# Fitting a minibinder to a DUF2383 protein

The starting design is a 90-residue helical minibinder that lies along a largely hydrophobic helix of its target, a DUF2383 domain-containing protein from Alphaproteobacteria. The structures and binding effects described here may be believable, but all are computed and none is measured.

Target sequence, possibly a single domain: MSNQSYTPDTAAADALETLHDRTVDVLAGFDTMVEKAEPEFLPLARRFQELHRRQSSEIAALLSVAGRSPGDDGTFMSTVNRAVVSLRAIFDKIDEDVIQQIESGEQNVIDAFDEAIAQPQPPEVATKLSELRQELVRLLEEARAATS

Starting binder: KKVSKEKLSELLEELFDDLDELGEEAEGGEADVDEVEDILLKFFESLIKEFNIDDDDDVMSAFLDKFMENPNYKDQFDDFVDAIDDELNR

Predicted complex (target, then binder):
Amino acid sequence: MSNQSYTPDTAAADALETLHDRTVDVLAGFDTMVEKAEPEFLPLARRFQELHRRQSSEIAALLSVAGRSPGDDGTFMSTVNRAVVSLRAIFDKIDEDVIQQIESGEQNVIDAFDEAIAQPQPPEVATKLSELRQELVRLLEEARAATS
Amino acid sequence: KKVSKEKLSELLEELFDDLDELGEEAEGGEADVDEVEDILLKFFESLIKEFNIDDDDDVMSAFLDKFMENPNYKDQFDDFVDAIDDELNR
């Protein structure tokens, strides 16, 4: 069953799908991080987890309006990211350094936002994508300022 | 001892082939985290044995850190190989 939607440019819709995939993949890493982080870093990990949960849901809604189905699950990369974080916790504690490594990986999500915004999106979609991107950039800036 | 970049690339290709096979079987993201962990641990055993690594915890942590920096490993394979090679040959 489909909702009423517009007829999207194919590249624009593909970029939304990629953005959704990247967001879900990063969220899986933060889900595991929230389970395993040292107490002093848990609030930071939760902020990223909560942001990406909301943003993945909002991007899925944009995909539905564009006549696309969001992926049923995260990609296989979500499972790989969970495994990597889980193994990392075995060899060393999850602390500021590990969180900074995952934050550095957020550039892939920002790049996917930029690609989607560069495509011919409806104005309301482009505005929403820009708002979501800005929220992520602000959180990254806050995280870097707080971890000195 | 120094790690051959060509040998490292061969081991990483085998790792990623194993991951790709698992991902194809699991279409839709249904693979178990434990199955991915087993593949990664097999890779670490091969790496340690091939290069007689004494301080295996440092090498494994460095590999996992680089993996976390590059969460889409297929798109950045050459950069990933270079980063690990640099770490192993410090």
């Amino acid at each position: 069953m489909s909702n009423q939607s517009y007829t999207p440019d194919t590249a624009a819709a593909d970029a939304l799908e990629t953005l959704h995939d990247r967001t879900v993949d990063v969220l899986a890493g933060f889900d595991t991080m929230v389970e395993k982080a040292e107490p002093e870093f848990l609030p930071l990990a939760r902020r990223f987890q909560e942001l990406h949960r909301r943003q993945s849901s909002e991007i899925a809604a944009l995909l539905s309006v564009a006549g696309r189905s969001p992926g049923d699950d995260g990609t296989f990369m979500s499972t790989v990211n969970r495994a990597v974080v889980s193994l990392r916790a075995i060899f060393d504690k999850i602390d500021e350094d590990v969180i900074q490594q995952i934050e550095s990986g957020e550039q892939n999500v920002i790049d996917a936002f930029d690609e989607a915004i560069a495509q011919p999106q409806p104005p309301e979609v482009a505005t929403k994508l820009s708002e979501l991107r800005q929220e992520l950039v602000r959180l990254l800036e806050e995280a870097r300022a707080a971890t000195s | 001892k120094k790690v051959s970049k060509e040998k490292l690339s061969e081991l990483l290709e085998e790792l990623f082939d194993d991951l790709d096979e698992l991902g194809e079987e699991a279409e839709g993201g249904e693979a178990d985290v434990d199955e991915v962990e087993d593949i990664l641990l097999k890779f670490f055993e091969s790496l340690i044995k091939e290069f007689n690594i004494d301080d295996d915890d440092d090498v494994m942590s460095a590999f996992l850190d680089k993996f976390m920096e590059n969460p889409n490993y297929k798109d950045q394979f050459d950069d990933f190989v270079d980063a690990i090679d640099d770490e192993l040959n410090r």

The binder's Leu19 and Leu22 (helix 1), Ala31 (a loop) and Val36 (helix 2) gather around target Phe76. Helix 2 continues over the target's Ala83 and Leu87, while helix 3 covers Val80, Val84, Arg88 and Phe91. A loop then leads to helix 4, where binder Tyr73 meets target Met77.

Each variant is made from the best design so far, called the reference, and compared with it.

## Helix 3 and its flanking loops

What does D57S do in the loop before helix 3? Predicted affinity is higher, and the variant becomes the reference. Aspartate and serine both only graze target Phe91, so the contacts do not explain the gain. Removing a charge from a very acidic stretch of the binder may help.

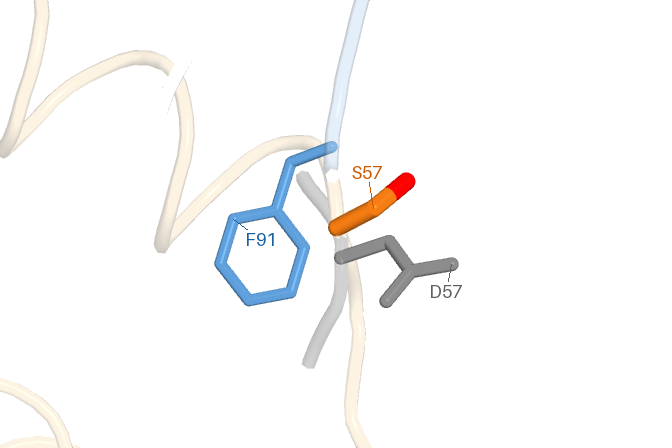
D57S near target Phe91, with the old side chain in gray, the new one in orange and target residues in blue. Dashes in these pictures mark polar contacts in a single prediction; the discussion ignores those that don't recur across predictions.

How does L64M fare in helix 3? It is predicted to destabilize the complex severely. Binder Leu64 nestles among the target's Val84, Leu87, Arg88 and Phe91, but the methionine variant has no reliable placement. Methionine is also hydrophobic, so leucine's branched shape probably matters.

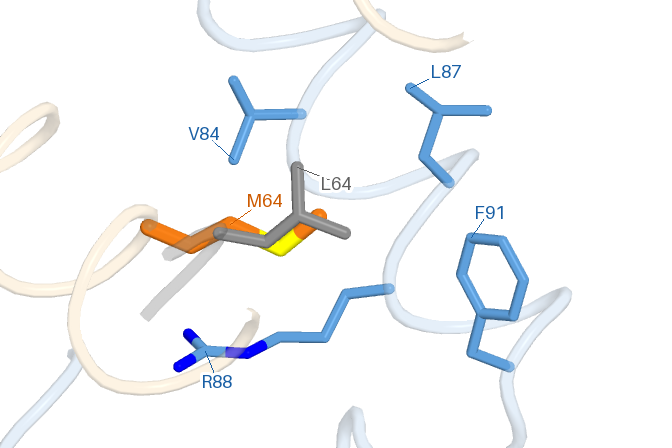
L64M with target Val84, Leu87, Arg88 and Phe91.

What follows from N70A, in the loop after helix 3? Predicted affinity is lower. Alanine cannot keep the hydrogen bond from binder Asn70 to target Asn108, and a backbone hydrogen bond between binder Glu69 and target Gly105 also disappears. The loop seems to lose its tether with nothing in return.

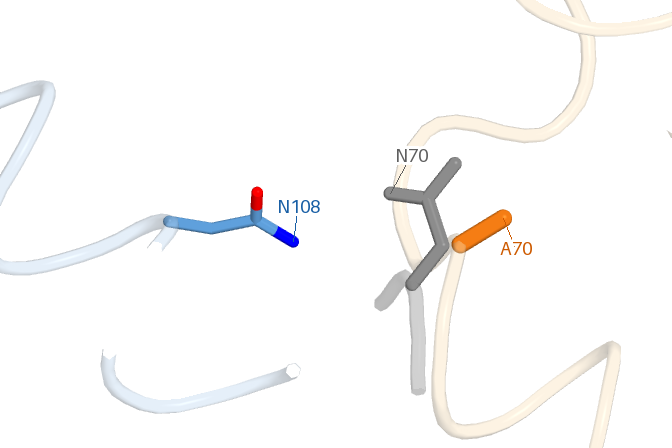
N70A beside target Asn108.

What about M68P, at the start of that loop? Predicted affinity is much lower. Binder Met68 reaches the target's Arg88 and Val98, whereas the proline variant cannot be positioned with confidence. Proline has little reach and restricts the backbone, and either could be responsible.

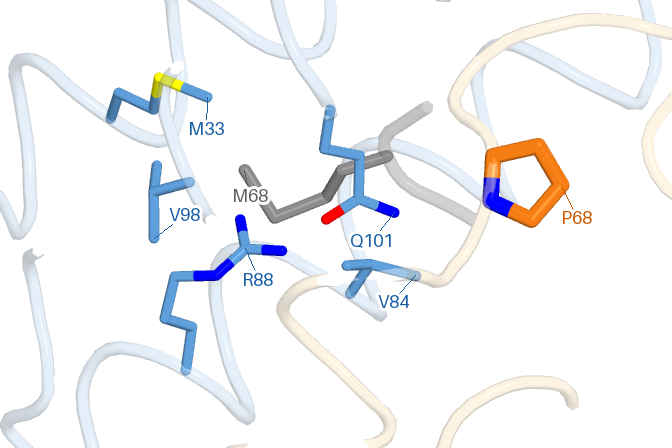
M68P with target Met33, Val84, Arg88, Val98 and Gln101.

What happens with L64V? The mutation is predicted to destabilize the complex greatly, leaving its arrangement uncertain. Valine is branched but shorter than leucine, and may fail to span the patch from target Val84 to Phe91.

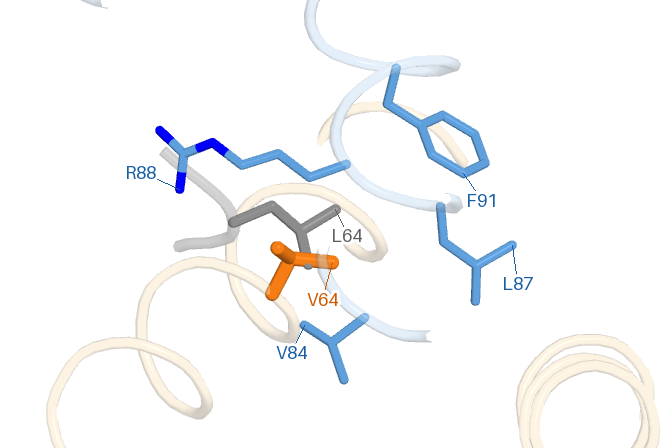
L64V among target Val84, Leu87, Arg88 and Phe91.

And with L64Y? Predicted affinity is again far lower, with no dependable binding geometry. A bulky ring with a hydroxyl may crowd the site around target Leu87. Together, the substitutions suggest a close fit to leucine's size and shape.

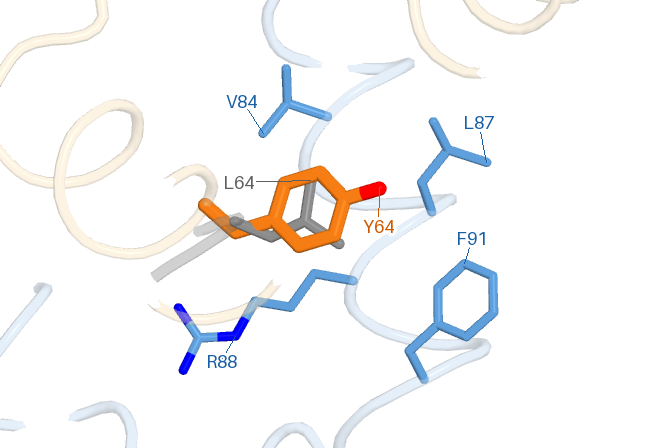
L64Y against target Val84, Leu87, Arg88 and Phe91.

How does N72E affect the loop before helix 4? It is predicted to destabilize the complex sharply, and no convincing pose emerges. Binder Asn72 only brushes the target's Arg22 and Met77, so lost contacts hardly account for this. The nearby arginine does not make an acid suitable here.

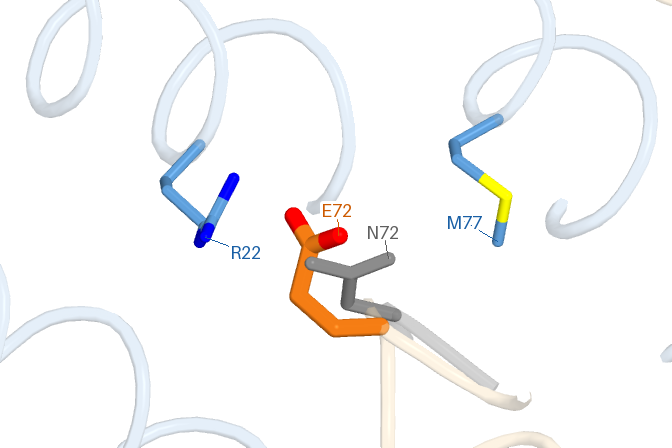
N72E overlaid on the reference pose, near target Arg22 and Met77.

What does N72L give? Predicted affinity is much lower, and the placement is just as doubtful, despite the hydrophobic target Met77 nearby. Since charged and nonpolar replacements both do poorly, asparagine may support the loop's own shape, as it often does in turns.

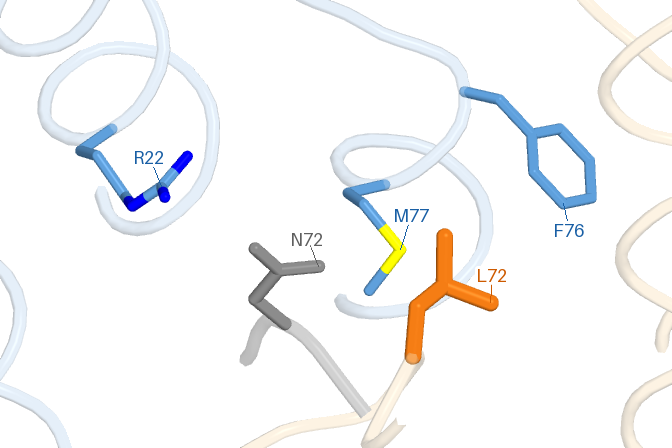
N72L overlaid on the reference pose, with target Arg22, Phe76 and Met77.

## Helices 1 and 2

What is the effect of E37R in helix 2? The complex is predicted to be greatly destabilized. Binder Glu37 lies against the target's Ala83 and Leu87, and the arginine variant finds no trustworthy pose. A longer, positive side chain may suit this helix poorly, since it already carries target Arg82 and Arg88.

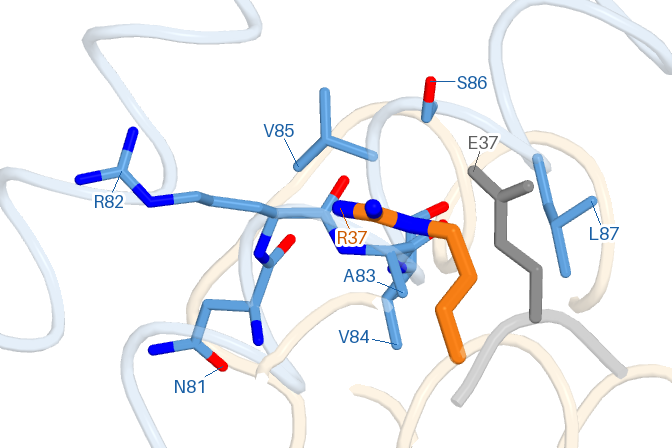
E37R on the reference pose, alongside target residues Asn81 to Leu87.

How does L19Y turn out in helix 1? Predicted affinity is far lower. Binder Leu19 touches target Phe76, but with tyrosine the docking becomes uncertain. The larger ring might crowd Phe76 or disturb the binder's own helices.

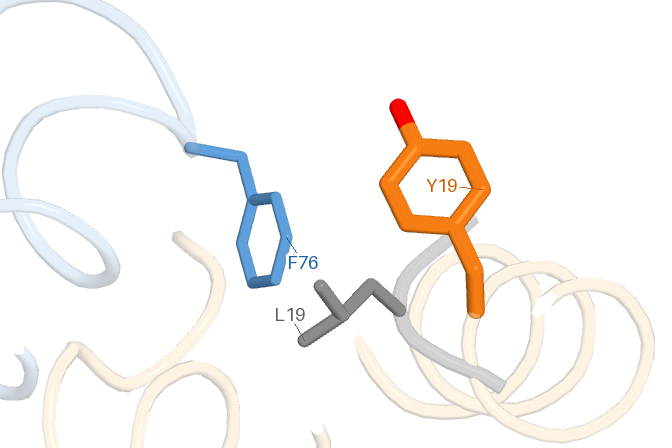
L19Y on the reference pose, next to target Phe76.

What comes of L22G+V36Y+F67W? The combination is predicted to destabilize the complex severely, and it yields no reliable pose. In the reference, Leu22 meets target Phe76, Val36 meets Phe76, Val80 and Ala83, and Phe67 meets Val80 and Val84. Glycine removes a side chain while the other mutations add bulk, but their effects cannot be separated.

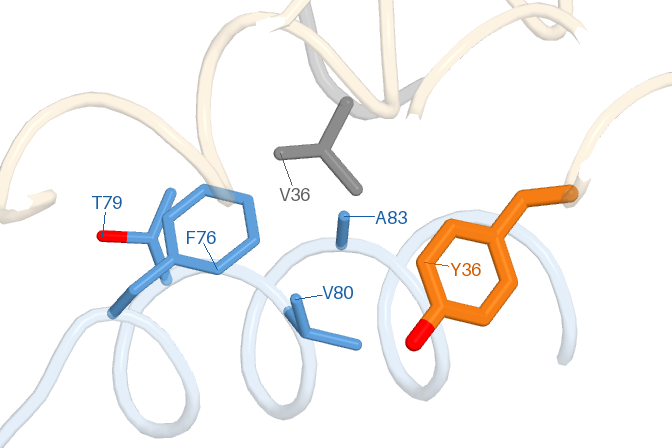
V36Y on the reference pose, with target Phe76, Thr79, Val80 and Ala83.

## The loops and nearby helix positions

What does P71A do between helices 3 and 4? Predicted affinity is much lower. Binder Pro71 rests on target Val26, while the alanine variant has no well-defined placement. Alanine may offer too little hydrophobic surface here.

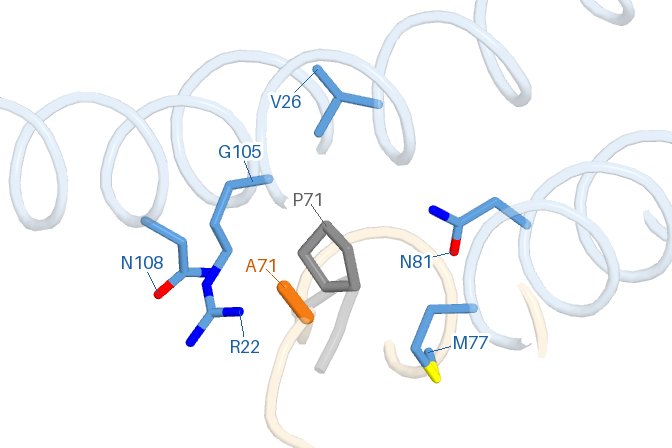
P71A on the reference pose, with target residues including Arg22, Val26 and Asn108.

How does S61T+F67M+P71V compare? Predicted affinity is much higher, and this variant becomes the reference. Binder Thr61 presses against target Arg88, which serine only skimmed. Met67 keeps the contact with target Val84 but gives up Val80, and Val71 trades target Val26 for Arg22 and Asn108.

No single mutation can take the credit. The variant does show that proline is dispensable at position 71 in this combination, as is the hydrogen bond from binder Asn70 to target Asn108, which is lost.

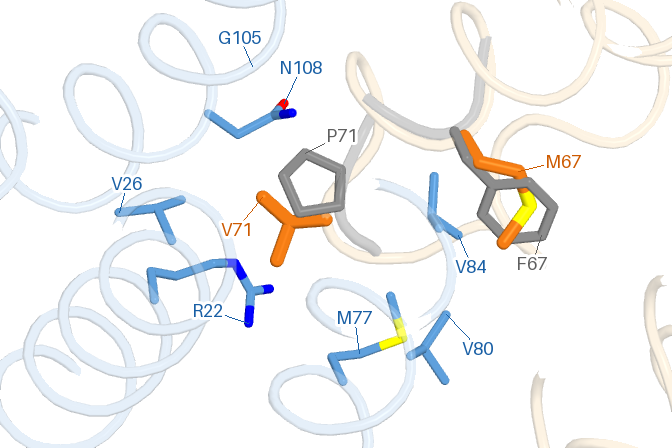
P71V and F67M with target residues including Arg22, Val26, Val80, Val84 and Asn108.

What about E30P, between helices 1 and 2? It is predicted to stabilize the complex and is carried forward. Binder Glu30 forms a salt bridge with target Arg82 but also sits near the like-charged Asp73. Proline instead lies against the target's Asp73 and Gly74. Binder Gly28 gains a backbone hydrogen bond to target Phe76, and binder Val36 now meets Thr79. Less repulsion and a better-seated loop plausibly outweigh the lost salt bridge.

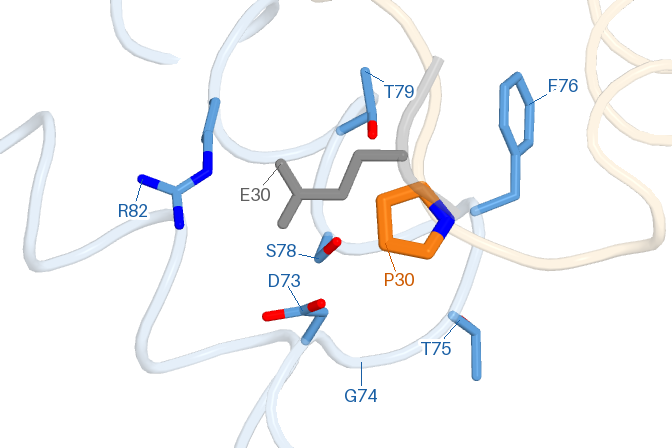
E30P with target residues including Asp73, Gly74, Phe76, Thr79 and Arg82.

How does Y73L fare in helix 4? Predicted affinity is lower. Tyrosine reaches target Met77, whereas leucine makes no lasting contact, and binder Val71 loses target Arg22. Gains elsewhere, from binder Leu19, Met68 and Glu69 to target Phe76, Val98 and Gly105 respectively, evidently do not compensate. The ring's reach seems useful.

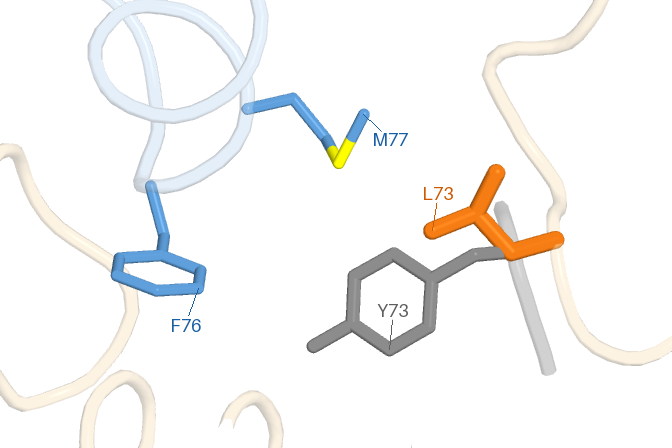
Y73L near target Phe76 and Met77.

What does E69F bring to the loop after helix 3? The mutation is predicted to stabilize the complex, giving a new reference. Binder Glu69 touches the target's Gln101 and Ser104, with a backbone hydrogen bond to Asn108. Phenylalanine instead enters a pocket lined by target Val26, Gly29, Phe30, Met33, Asn81 and Ile102, and its backbone bonds to Asn81.

Binder Leu19, Met67 and Met68 also gain contacts with target Phe76, Val80 and Val84, respectively. Burying a ring in this mostly nonpolar pocket is the likely source of the improvement.

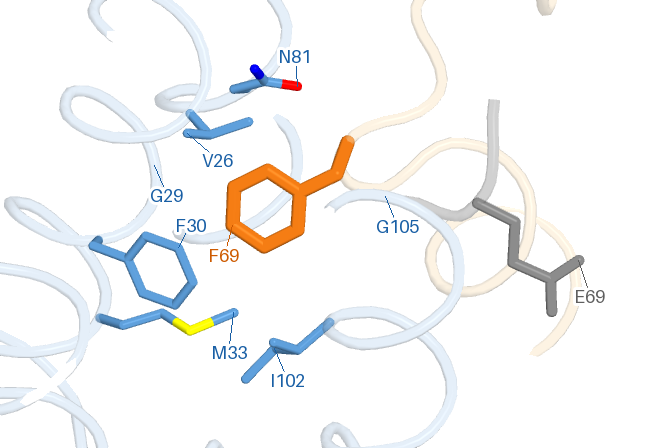
E69F with the old binder overlaid on the new pose, among target residues including Val26, Phe30, Met33, Asn81 and Ile102.

## Across the helical face and its rim

What results from V36S+N70D+V71Q? Predicted affinity is far lower, and the binding arrangement is unresolved. In the reference, Val36 covers the target's Phe76, Thr79, Val80 and Ala83, and Val71 meets Arg22, Met77 and Asn108. Asn70 is only loosely near target Met77 and Asn81. Making both valines polar may be costly, though the added charge could also contribute.

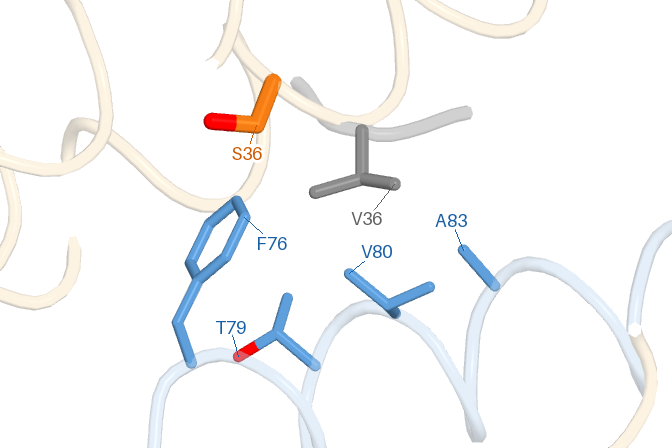
V36S on the reference pose, facing target Phe76, Thr79, Val80 and Ala83.

What does D65N do in helix 3? Predicted affinity is essentially unchanged, so the reference stays. Asparagine replaces the salt bridge to target Arg88 with a hydrogen bond and still touches Gln101. Binder Met67 loses target Val80, and Met68 loses Val84 and Val85. A neutral polar partner appears to serve Arg88 about as well as an acid.

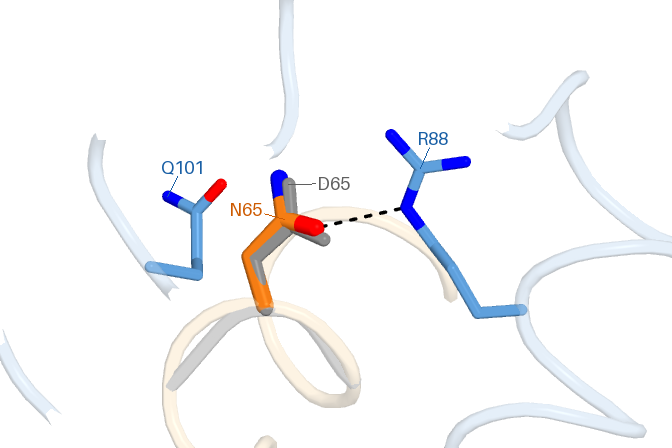
D65N with target Arg88 and Gln101.

How does K5R+L40F+V71L compare? Predicted affinity is about the same, and the mutations are not kept. Binder position 5 stays clear of the target. Phe40 adds target Ala83 and Val84 to the existing Leu87 contact, Leu71 keeps valine's partners, and Ser57 settles against target Phe91.

Meanwhile, binder Met67 and Met68 lose target Val80 and Val85, respectively, and Phe69 loses its backbone bond to Asn81. Gains and losses may cancel.

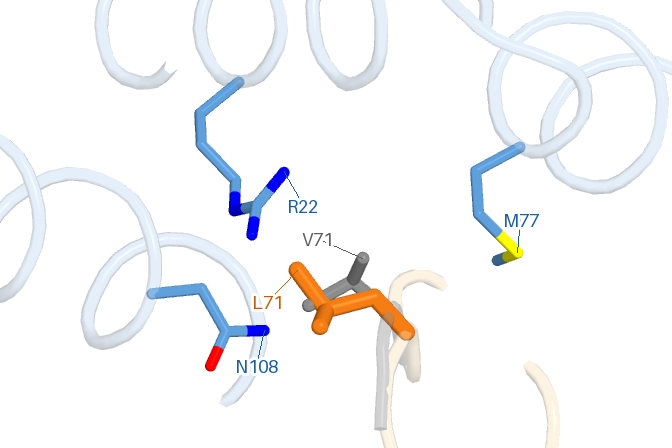
V71L with target Arg22, Met77 and Asn108.

## The resulting interface

The best design combines D57S+S61T+F67M+E30P+E69F+P71V. Its predicted affinity is much higher than that of the starting design, and its interface is modelled with confidence.

Final binder: KKVSKEKLSELLEELFDDLDELGEEAEGGPADVDEVEDILLKFFESLIKEFNIDDDSDVMTAFLDKMMFNVNYKDQFDDFVDAIDDELNR

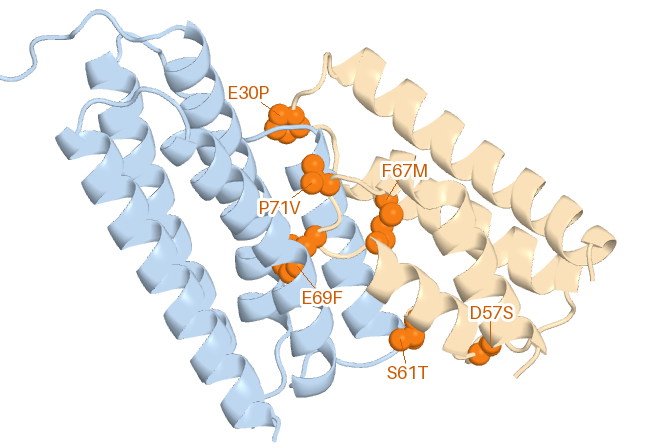
The final complex, with the target in pale blue, the binder in pale orange and side chains that differ from the start as orange spheres.

What does this target want from a binder? The predictions favor closely fitted hydrophobic side chains along its surface from Phe76 to Phe91. Binder Leu19, Leu22 and Val36 surround target Phe76, while Leu64 meets Val84, Leu87 and Arg88, where methionine, valine and tyrosine all do poorly. Long, flexible Met68 extends the interface to target Val98.

Beside that surface, the predictions favor phenylalanine at binder position 69 for the pocket at target Phe30 and Ile102, and tyrosine at 73 against target Met77. Position 71 appears to suit a nonpolar side chain larger than alanine. At the rim, they favor proline over glutamate at 30 near target Asp73, serine at 57, asparagine at 72, and either aspartate or asparagine at 65 opposite target Arg88.

They argue against tyrosine at binder position 19, arginine at 37, proline at 68 and removing a loop hydrogen bond without a replacement contact. Results from combined mutations also suggest, less firmly, keeping positions 36 and 71 nonpolar.